Q: The target is a methylated-DNA/protein-cysteine methyltransferase from the Terrabacteria group.

Target sequence: MGFNSKVYEIVSHIPEGKVVSYGQVASMAGNCRASRAVGYAMHRNPYHGALPCHRVVFQNGSLTDGFAFGGKDVQRQLLEAEGITFTKEGCVDMEKYRWDGKCSIKHSSVEKV

Starting binder: SRERANLRYAREQMASFLRDYLRERGSEGAEELRREAKRRMRIVYRVYSRMLKDPELKREAKRIYERLMREANQ

A: All structures and binding effects here are computed rather than measured, so read each as a prediction.

Q: Is the binder mutation Ser49Ala predicted to make it less effective at binding the target?

A: No, about equally effective. Position 49 is on the binder's second helix, where neither serine nor alanine keeps steady contact with the target. The starting design remains the reference, the best so far, on which the next trial builds.

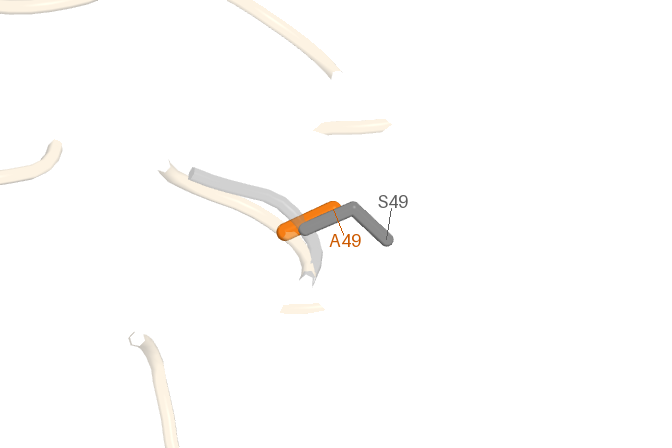
Ser49Ala, with the old side chain in gray and the new in orange; target residues would be blue, but none is near enough to draw. These views use one predicted model apiece and draw its polar contacts as dashes; the description keeps to bonds found in a majority of the models.

Q: Does Arg39Thr strengthen or weaken the modeled complex?

A: It weakens it greatly. Arg39, on the second helix, hydrogen-bonds to the backbone of target Ala81, and with threonine the binder has no reliably predicted placement. The shorter side chain probably cannot reach that backbone, though this alone may not account for the drop.

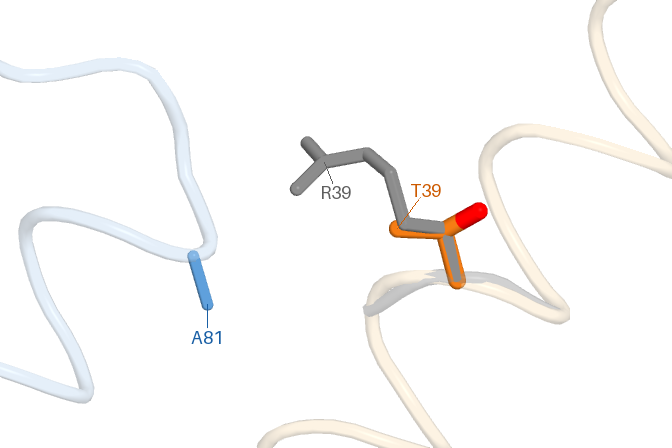
Arg39Thr laid onto the reference pose, beside target Ala81.

Q: What would you expect Tyr9Gln to do to binding strength, if anything?

A: Probably weaken it severely. Tyr9, on the first helix, hydrogen-bonds to target His54 and the backbones of Cys53 and His54, while resting against target Phe67 and Phe69. The glutamine variant cannot be placed with confidence. Glutamine can form hydrogen bonds, but presumably lacks the ring needed to fill this site.

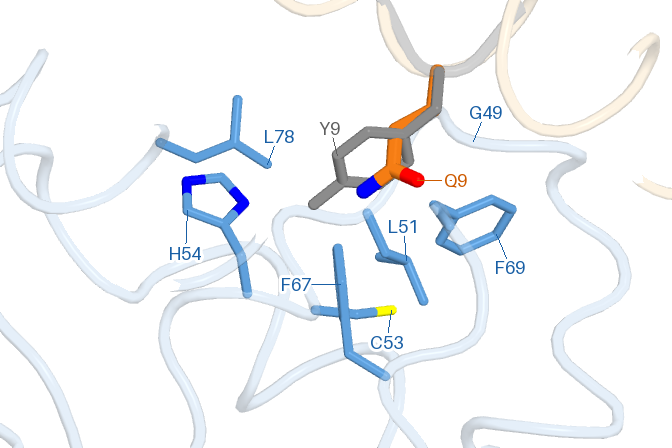
Tyr9Gln laid onto the reference pose, among target residues including Cys53, His54, Phe67 and Phe69.

Q: Is Tyr9Val+Glu12Gln predicted to make the binder less effective?

A: Yes, far less. The pair replaces both the tyrosine and its first-helix neighbor Glu12, which lies against target Gly49, and no dependable binding arrangement emerges. Valine has neither ring nor hydroxyl, so losing Tyr9 is the likely cause, although this trial does not separate the mutations.

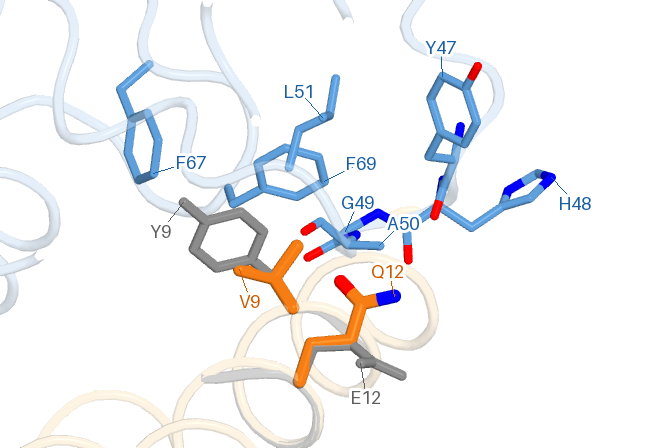
Tyr9Val+Glu12Gln laid onto the reference pose, near target Gly49, Ala50, Phe67 and Phe69.

Q: Does Gln13Val strengthen or weaken the predicted complex?

A: It strengthens it greatly, and this variant becomes the reference. Gln13, on the first helix, only grazes target Gly49, Leu51 and His54, and valine just brushes His54. These contacts do not explain so large a gain. Possibly a compact nonpolar residue fits more easily than a flexible amide that must shed water.

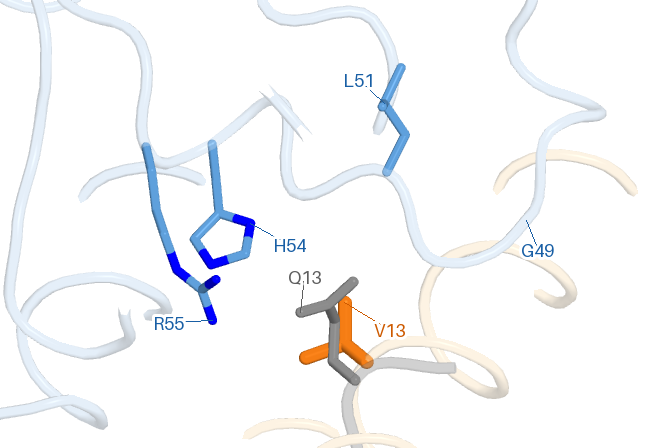
Gln13Val with target Gly49, Leu51, His54 and Arg55.

Q: What effect on binding would you expect from Ser16Tyr?

A: Probably a large weakening. Ser16, on the first helix, lightly touches target Glu16, whereas tyrosine skims target Arg55. A new hydrogen bond from binder Arg8 to target His48 does not rescue the variant. The ring finds little to rest on and may be too bulky here.

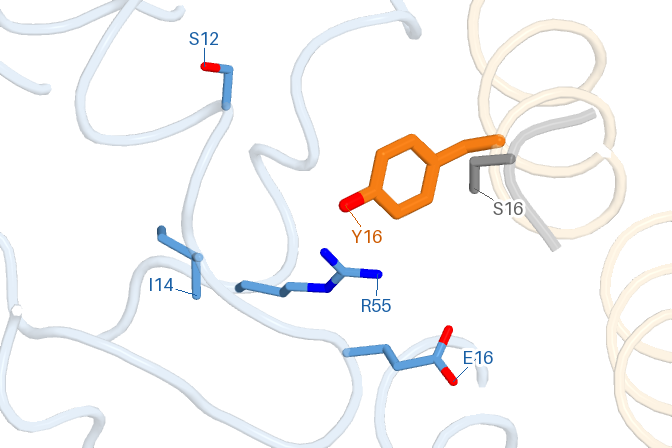
Ser16Tyr with target Ser12, Ile14, Glu16 and Arg55.

Q: Is Arg2Met expected to leave the binder less effective?

A: No, about as effective as the reference. Arg2, at the start of the first helix, has only glancing contact with target Ala68, and methionine has no lasting contact. There seems to be little to lose here.

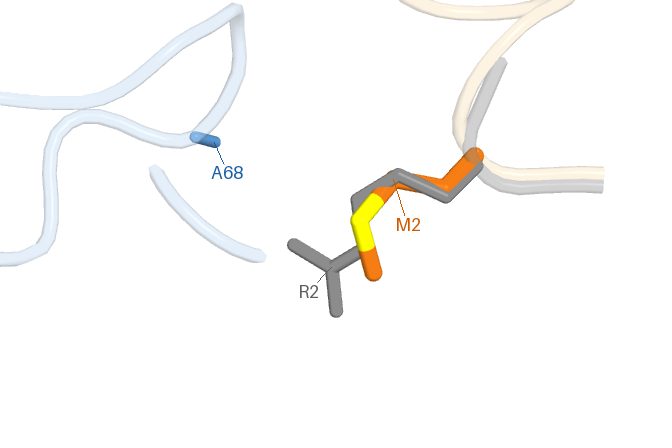
Arg2Met beside target Ala68.

Q: Does Glu12Phe make the modeled complex stronger or weaker?

A: Stronger, so it joins Val13 in the reference. Binder Glu12 lies against target Gly49 and Ala50, while phenylalanine covers Ala50, Leu51 and Pro52. That stretch of target loop is nonpolar and plausibly suits an aromatic ring better than a charged carboxylate.

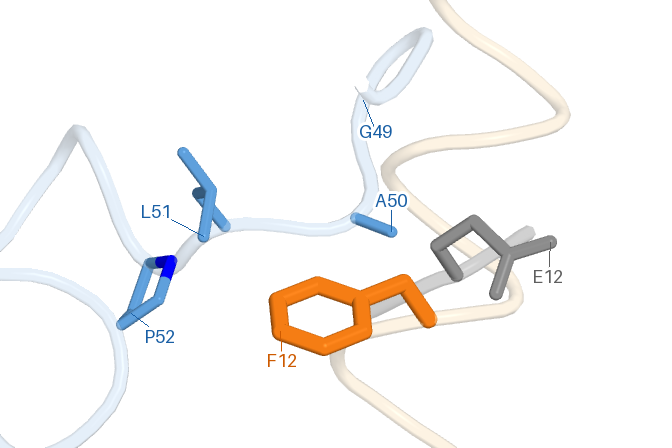
Glu12Phe with target Gly49, Ala50, Leu51 and Pro52.

Q: What would you expect Ala5Glu to do to binding strength?

A: Probably nothing. Either residue at this first-helix position only brushes target Phe69. Binder Tyr9 picks up contact with target Leu78, without an evident benefit, and the reference keeps alanine.

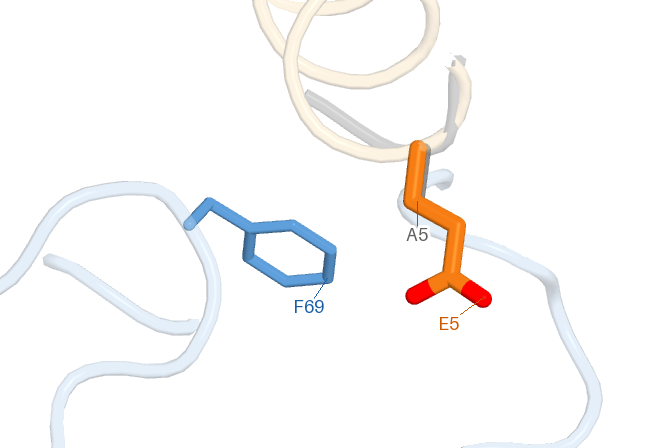
Ala5Glu beside target Phe69.

Q: Does Ile43Met make the binder less effective in the predictions?

A: No, it does about equally well. Both side chains sit against target Ala81 from the second helix, and binder Tyr9 again gains contact with target Leu78. One hydrophobic residue appears to substitute for the other, and the reference is unchanged.

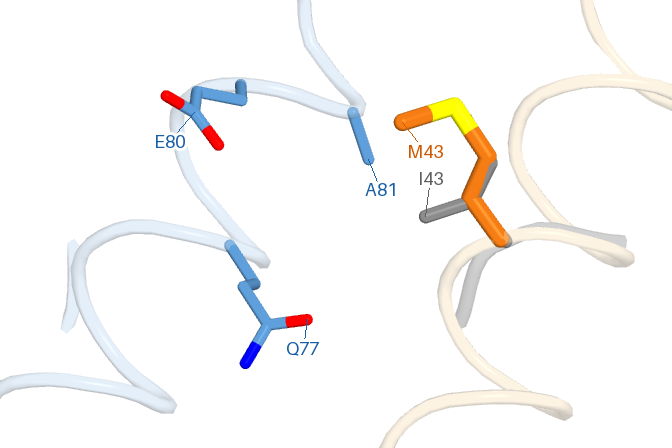
Ile43Met with target Gln77, Glu80 and Ala81.

Q: Is Arg8Ser predicted to strengthen or weaken the complex?

A: Neither. On the first helix, arginine and serine alike make only slight contact with target His48, and the contact between binder Tyr9 and target Leu78 appears here too. Arginine's length and charge seem dispensable, but serine offers no improvement to carry forward.

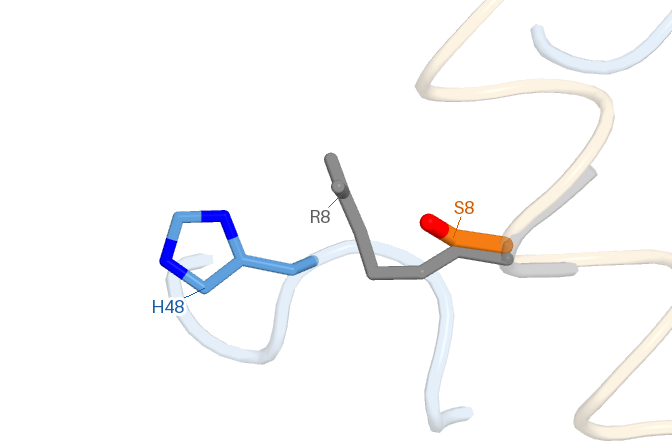
Arg8Ser beside target His48.

Q: How would you expect Phe17Leu to affect binding, if at all?

A: It probably weakens it sharply. Phe17, on the first helix, rests against target Glu16 and Glu82, whereas leucine scarcely reaches Glu16. Binder Arg39 loses its hydrogen bond to target Ala81, and target Leu78 loses contact with binder Tyr48 while gaining it with Tyr9. The broad ring may cover the glutamates' carbon stems and help seat both binder helices.

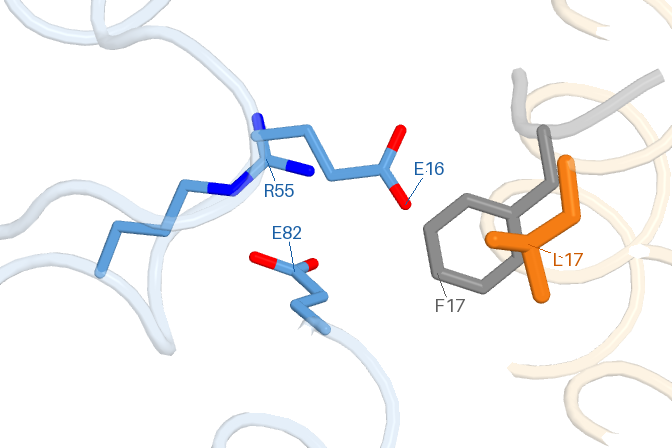
Phe17Leu with target Glu16, Arg55 and Glu82.

Q: Is Arg39Val predicted to render the binder less effective?

A: No, about equally effective, so the reference stands. Valine gives up the hydrogen bond to the backbone of target Ala81 and makes no steady contact in its place. That bond is therefore not essential in this design. The similarly sized threonine fares much worse in the starting binder, perhaps because Phe12 and Val13 are not there to support the interface.

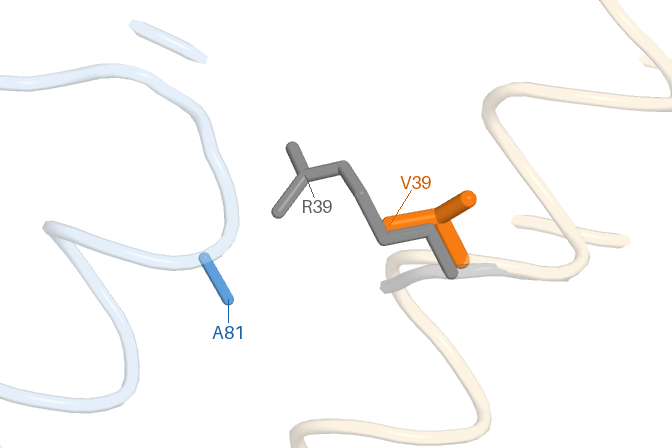
Arg39Val beside target Ala81.

Q: Does Phe12Asn strengthen or weaken the computed complex?

A: It weakens it. Asparagine hydrogen-bonds to the backbone of target Gly49 and lies against Gly49 and Ala50, but gives up the ring's contacts with target Leu51 and Pro52. Glutamate misses those residues too, which suggests that covering them is worth more than an added hydrogen bond.

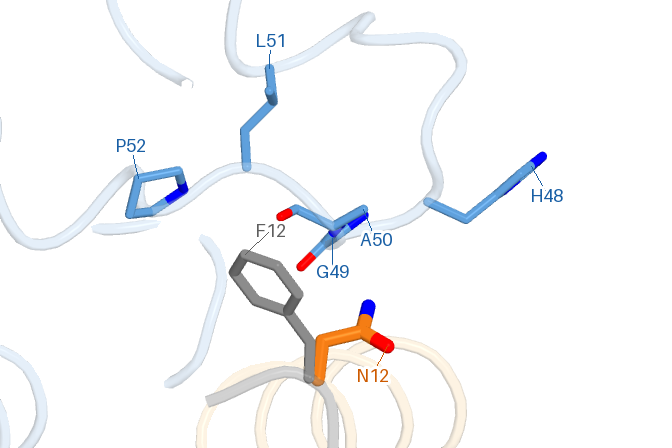
Phe12Asn with target His48, Gly49, Ala50, Leu51 and Pro52.

Q: What would you expect Phe17Met+Glu36Asp to do to binding?

A: Probably weaken it. Methionine only grazes target Glu16 and Glu82, and binder Arg39 loses its bond to the backbone of target Ala81. Position 36, on the second helix, has no steady target contact with either acid. The resemblance to Phe17Leu points toward the missing ring, though neither mutation is tested alone.

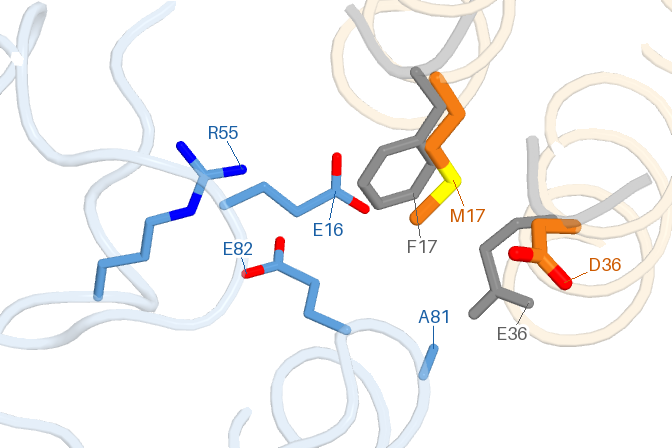
Phe17Met+Glu36Asp with target Glu16, Arg55, Ala81 and Glu82.

Q: Is Val47His expected to make the binder less effective?

A: Yes, much less. Val47, on the second helix, nestles against target Val74 and Gln77. Histidine keeps the Gln77 contact and adds a hydrogen bond to it, but leaves Val74. Binder Arg39 also loses its bond to target Ala81, and new contacts from binder Tyr9 to target Leu78 and binder Met51 to target Gly70 do not compensate. A larger, polar ring probably fits poorly against this target helix.

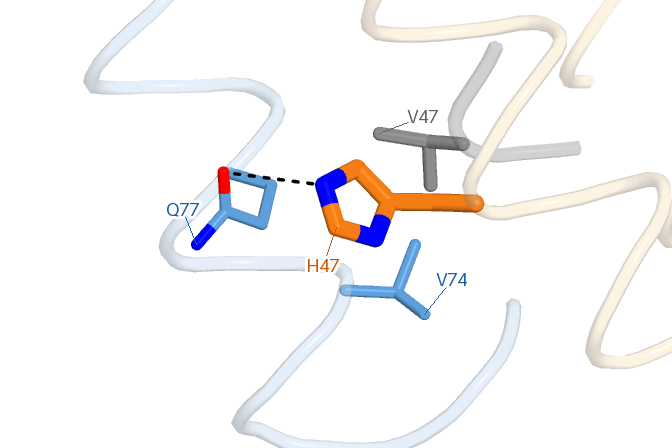
Val47His with target Val74 and Gln77.

Q: Does Asn6Tyr+Asp20Arg strengthen or weaken the modeled complex?

A: It strengthens it, and both first-helix mutations enter the reference. Tyrosine keeps asparagine's contact with target Phe69 and extends it to Gly70. Binder Asp20 puts a negative charge near target Glu16, and arginine turns that likely repulsion into a salt bridge. Binder Met51 also gains contact with target Val74. Both mutations make chemical sense, but the gain cannot be assigned to either.

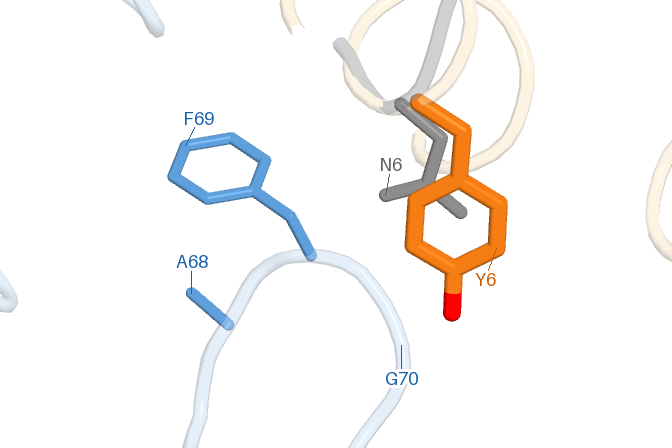
Asn6Tyr with target Ala68, Phe69 and Gly70.

Q: What change in binding strength, if any, would you expect from Ala5Trp+Phe17Trp?

A: Probably a large drop. Binder Trp5 merely skims target Pro46 and Phe69. Binder Trp17 stays against target Glu82 but trades packing for a hydrogen bond at target Glu16. On the second helix, Arg40 loses a hydrogen bond to the backbone of target Glu82, Tyr48 parts from target Leu78, and Met51 from target Val74. The extra bulk may shift that helix, though either tryptophan could be responsible.

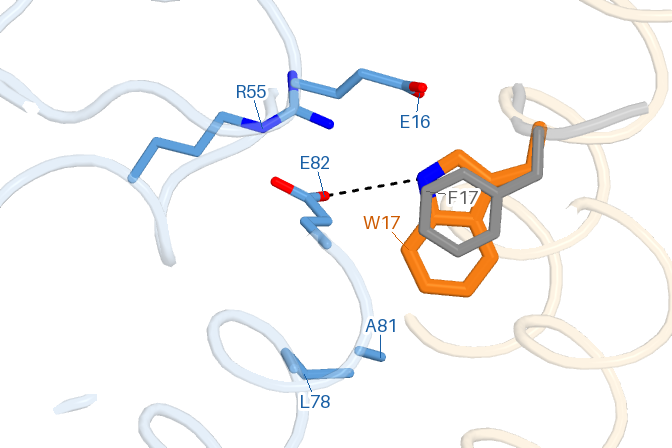
Phe17Trp with target Glu16, Arg55, Leu78, Ala81 and Glu82.

Q: Is Ile43Val predicted to make the binder less effective?

A: No, about equally effective, and the reference keeps isoleucine. Valine still sits against target Ala81, as isoleucine and methionine do, so this position seems tolerant of differently sized hydrophobic residues.

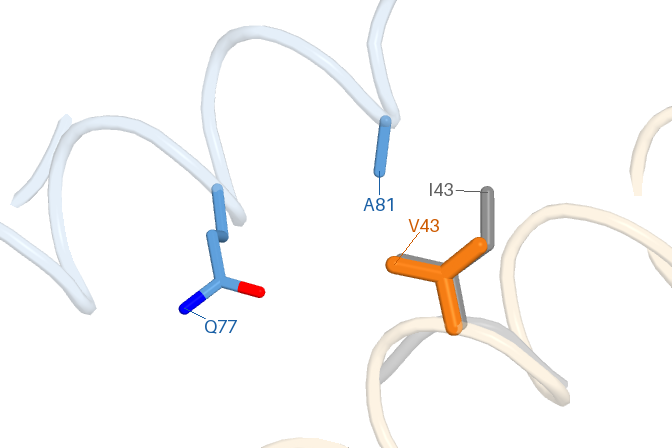
Ile43Val with target Gln77 and Ala81.

Q: Which design comes out best overall?

A: The one carrying Asn6Tyr+Glu12Phe+Gln13Val+Asp20Arg. It is predicted to bind far better than the starting design, and its interface is modeled with confidence.

Final binder: SRERAYLRYARFVMASFLRRYLRERGSEGAEELRREAKRRMRIVYRVYSRMLKDPELKREAKRIYERLMREANQ

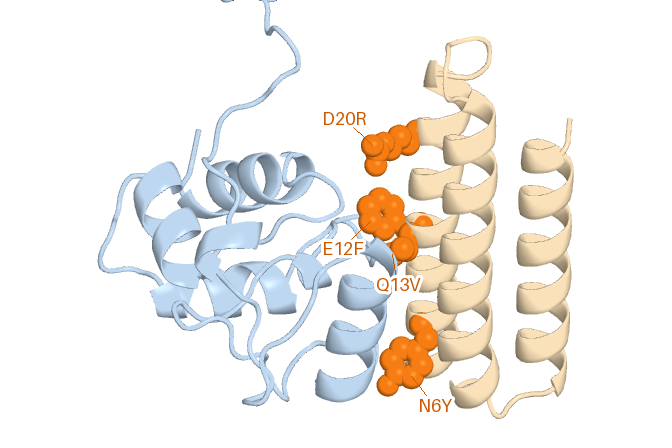
The whole final complex, with the target in pale blue, the binder in pale orange and side chains that differ from the start as orange spheres.

Q: What does this target want from a binder?

A: On the binder's first helix, the predictions favor well-placed aromatic rings. Tyr9 appears central: in the final design it hydrogen-bonds to target His54 and the backbones of Leu51, Cys53 and His54, while lying against target Gly49, Phe67, Phe69 and Leu78. Binder Phe12 covers the nonpolar target loop from Ala50 to Pro52, and binder Phe17 rests on target Glu16 and Glu82. Valine is strongly favored over glutamine at binder position 13, despite little direct contact. Binder Tyr6 and Arg20 are favored as a pair, the ring over target Phe69 and Gly70 and the positive charge facing target Glu16.

On the second helix, they favor small, nonpolar Val47 against target Val74 and Gln77, and accept isoleucine, methionine or valine at position 43. Binder Arg40 forms a salt bridge with target Glu16 and bonds to the backbones of target Ala81 and Glu82. Binder Tyr48 bonds to the backbone of target Phe69 and, with Val44 and Met51, covers the patch around target Val74 and Leu78. No trial tests substitutes for those four binder residues.

The predictions argue against removing the ring at binder position 9, 12 or 17, putting tyrosine at 16 or histidine at 47, or placing tryptophans at 5 and 17 together. Where a variant trades close packing for a new hydrogen bond, they favor keeping the packing.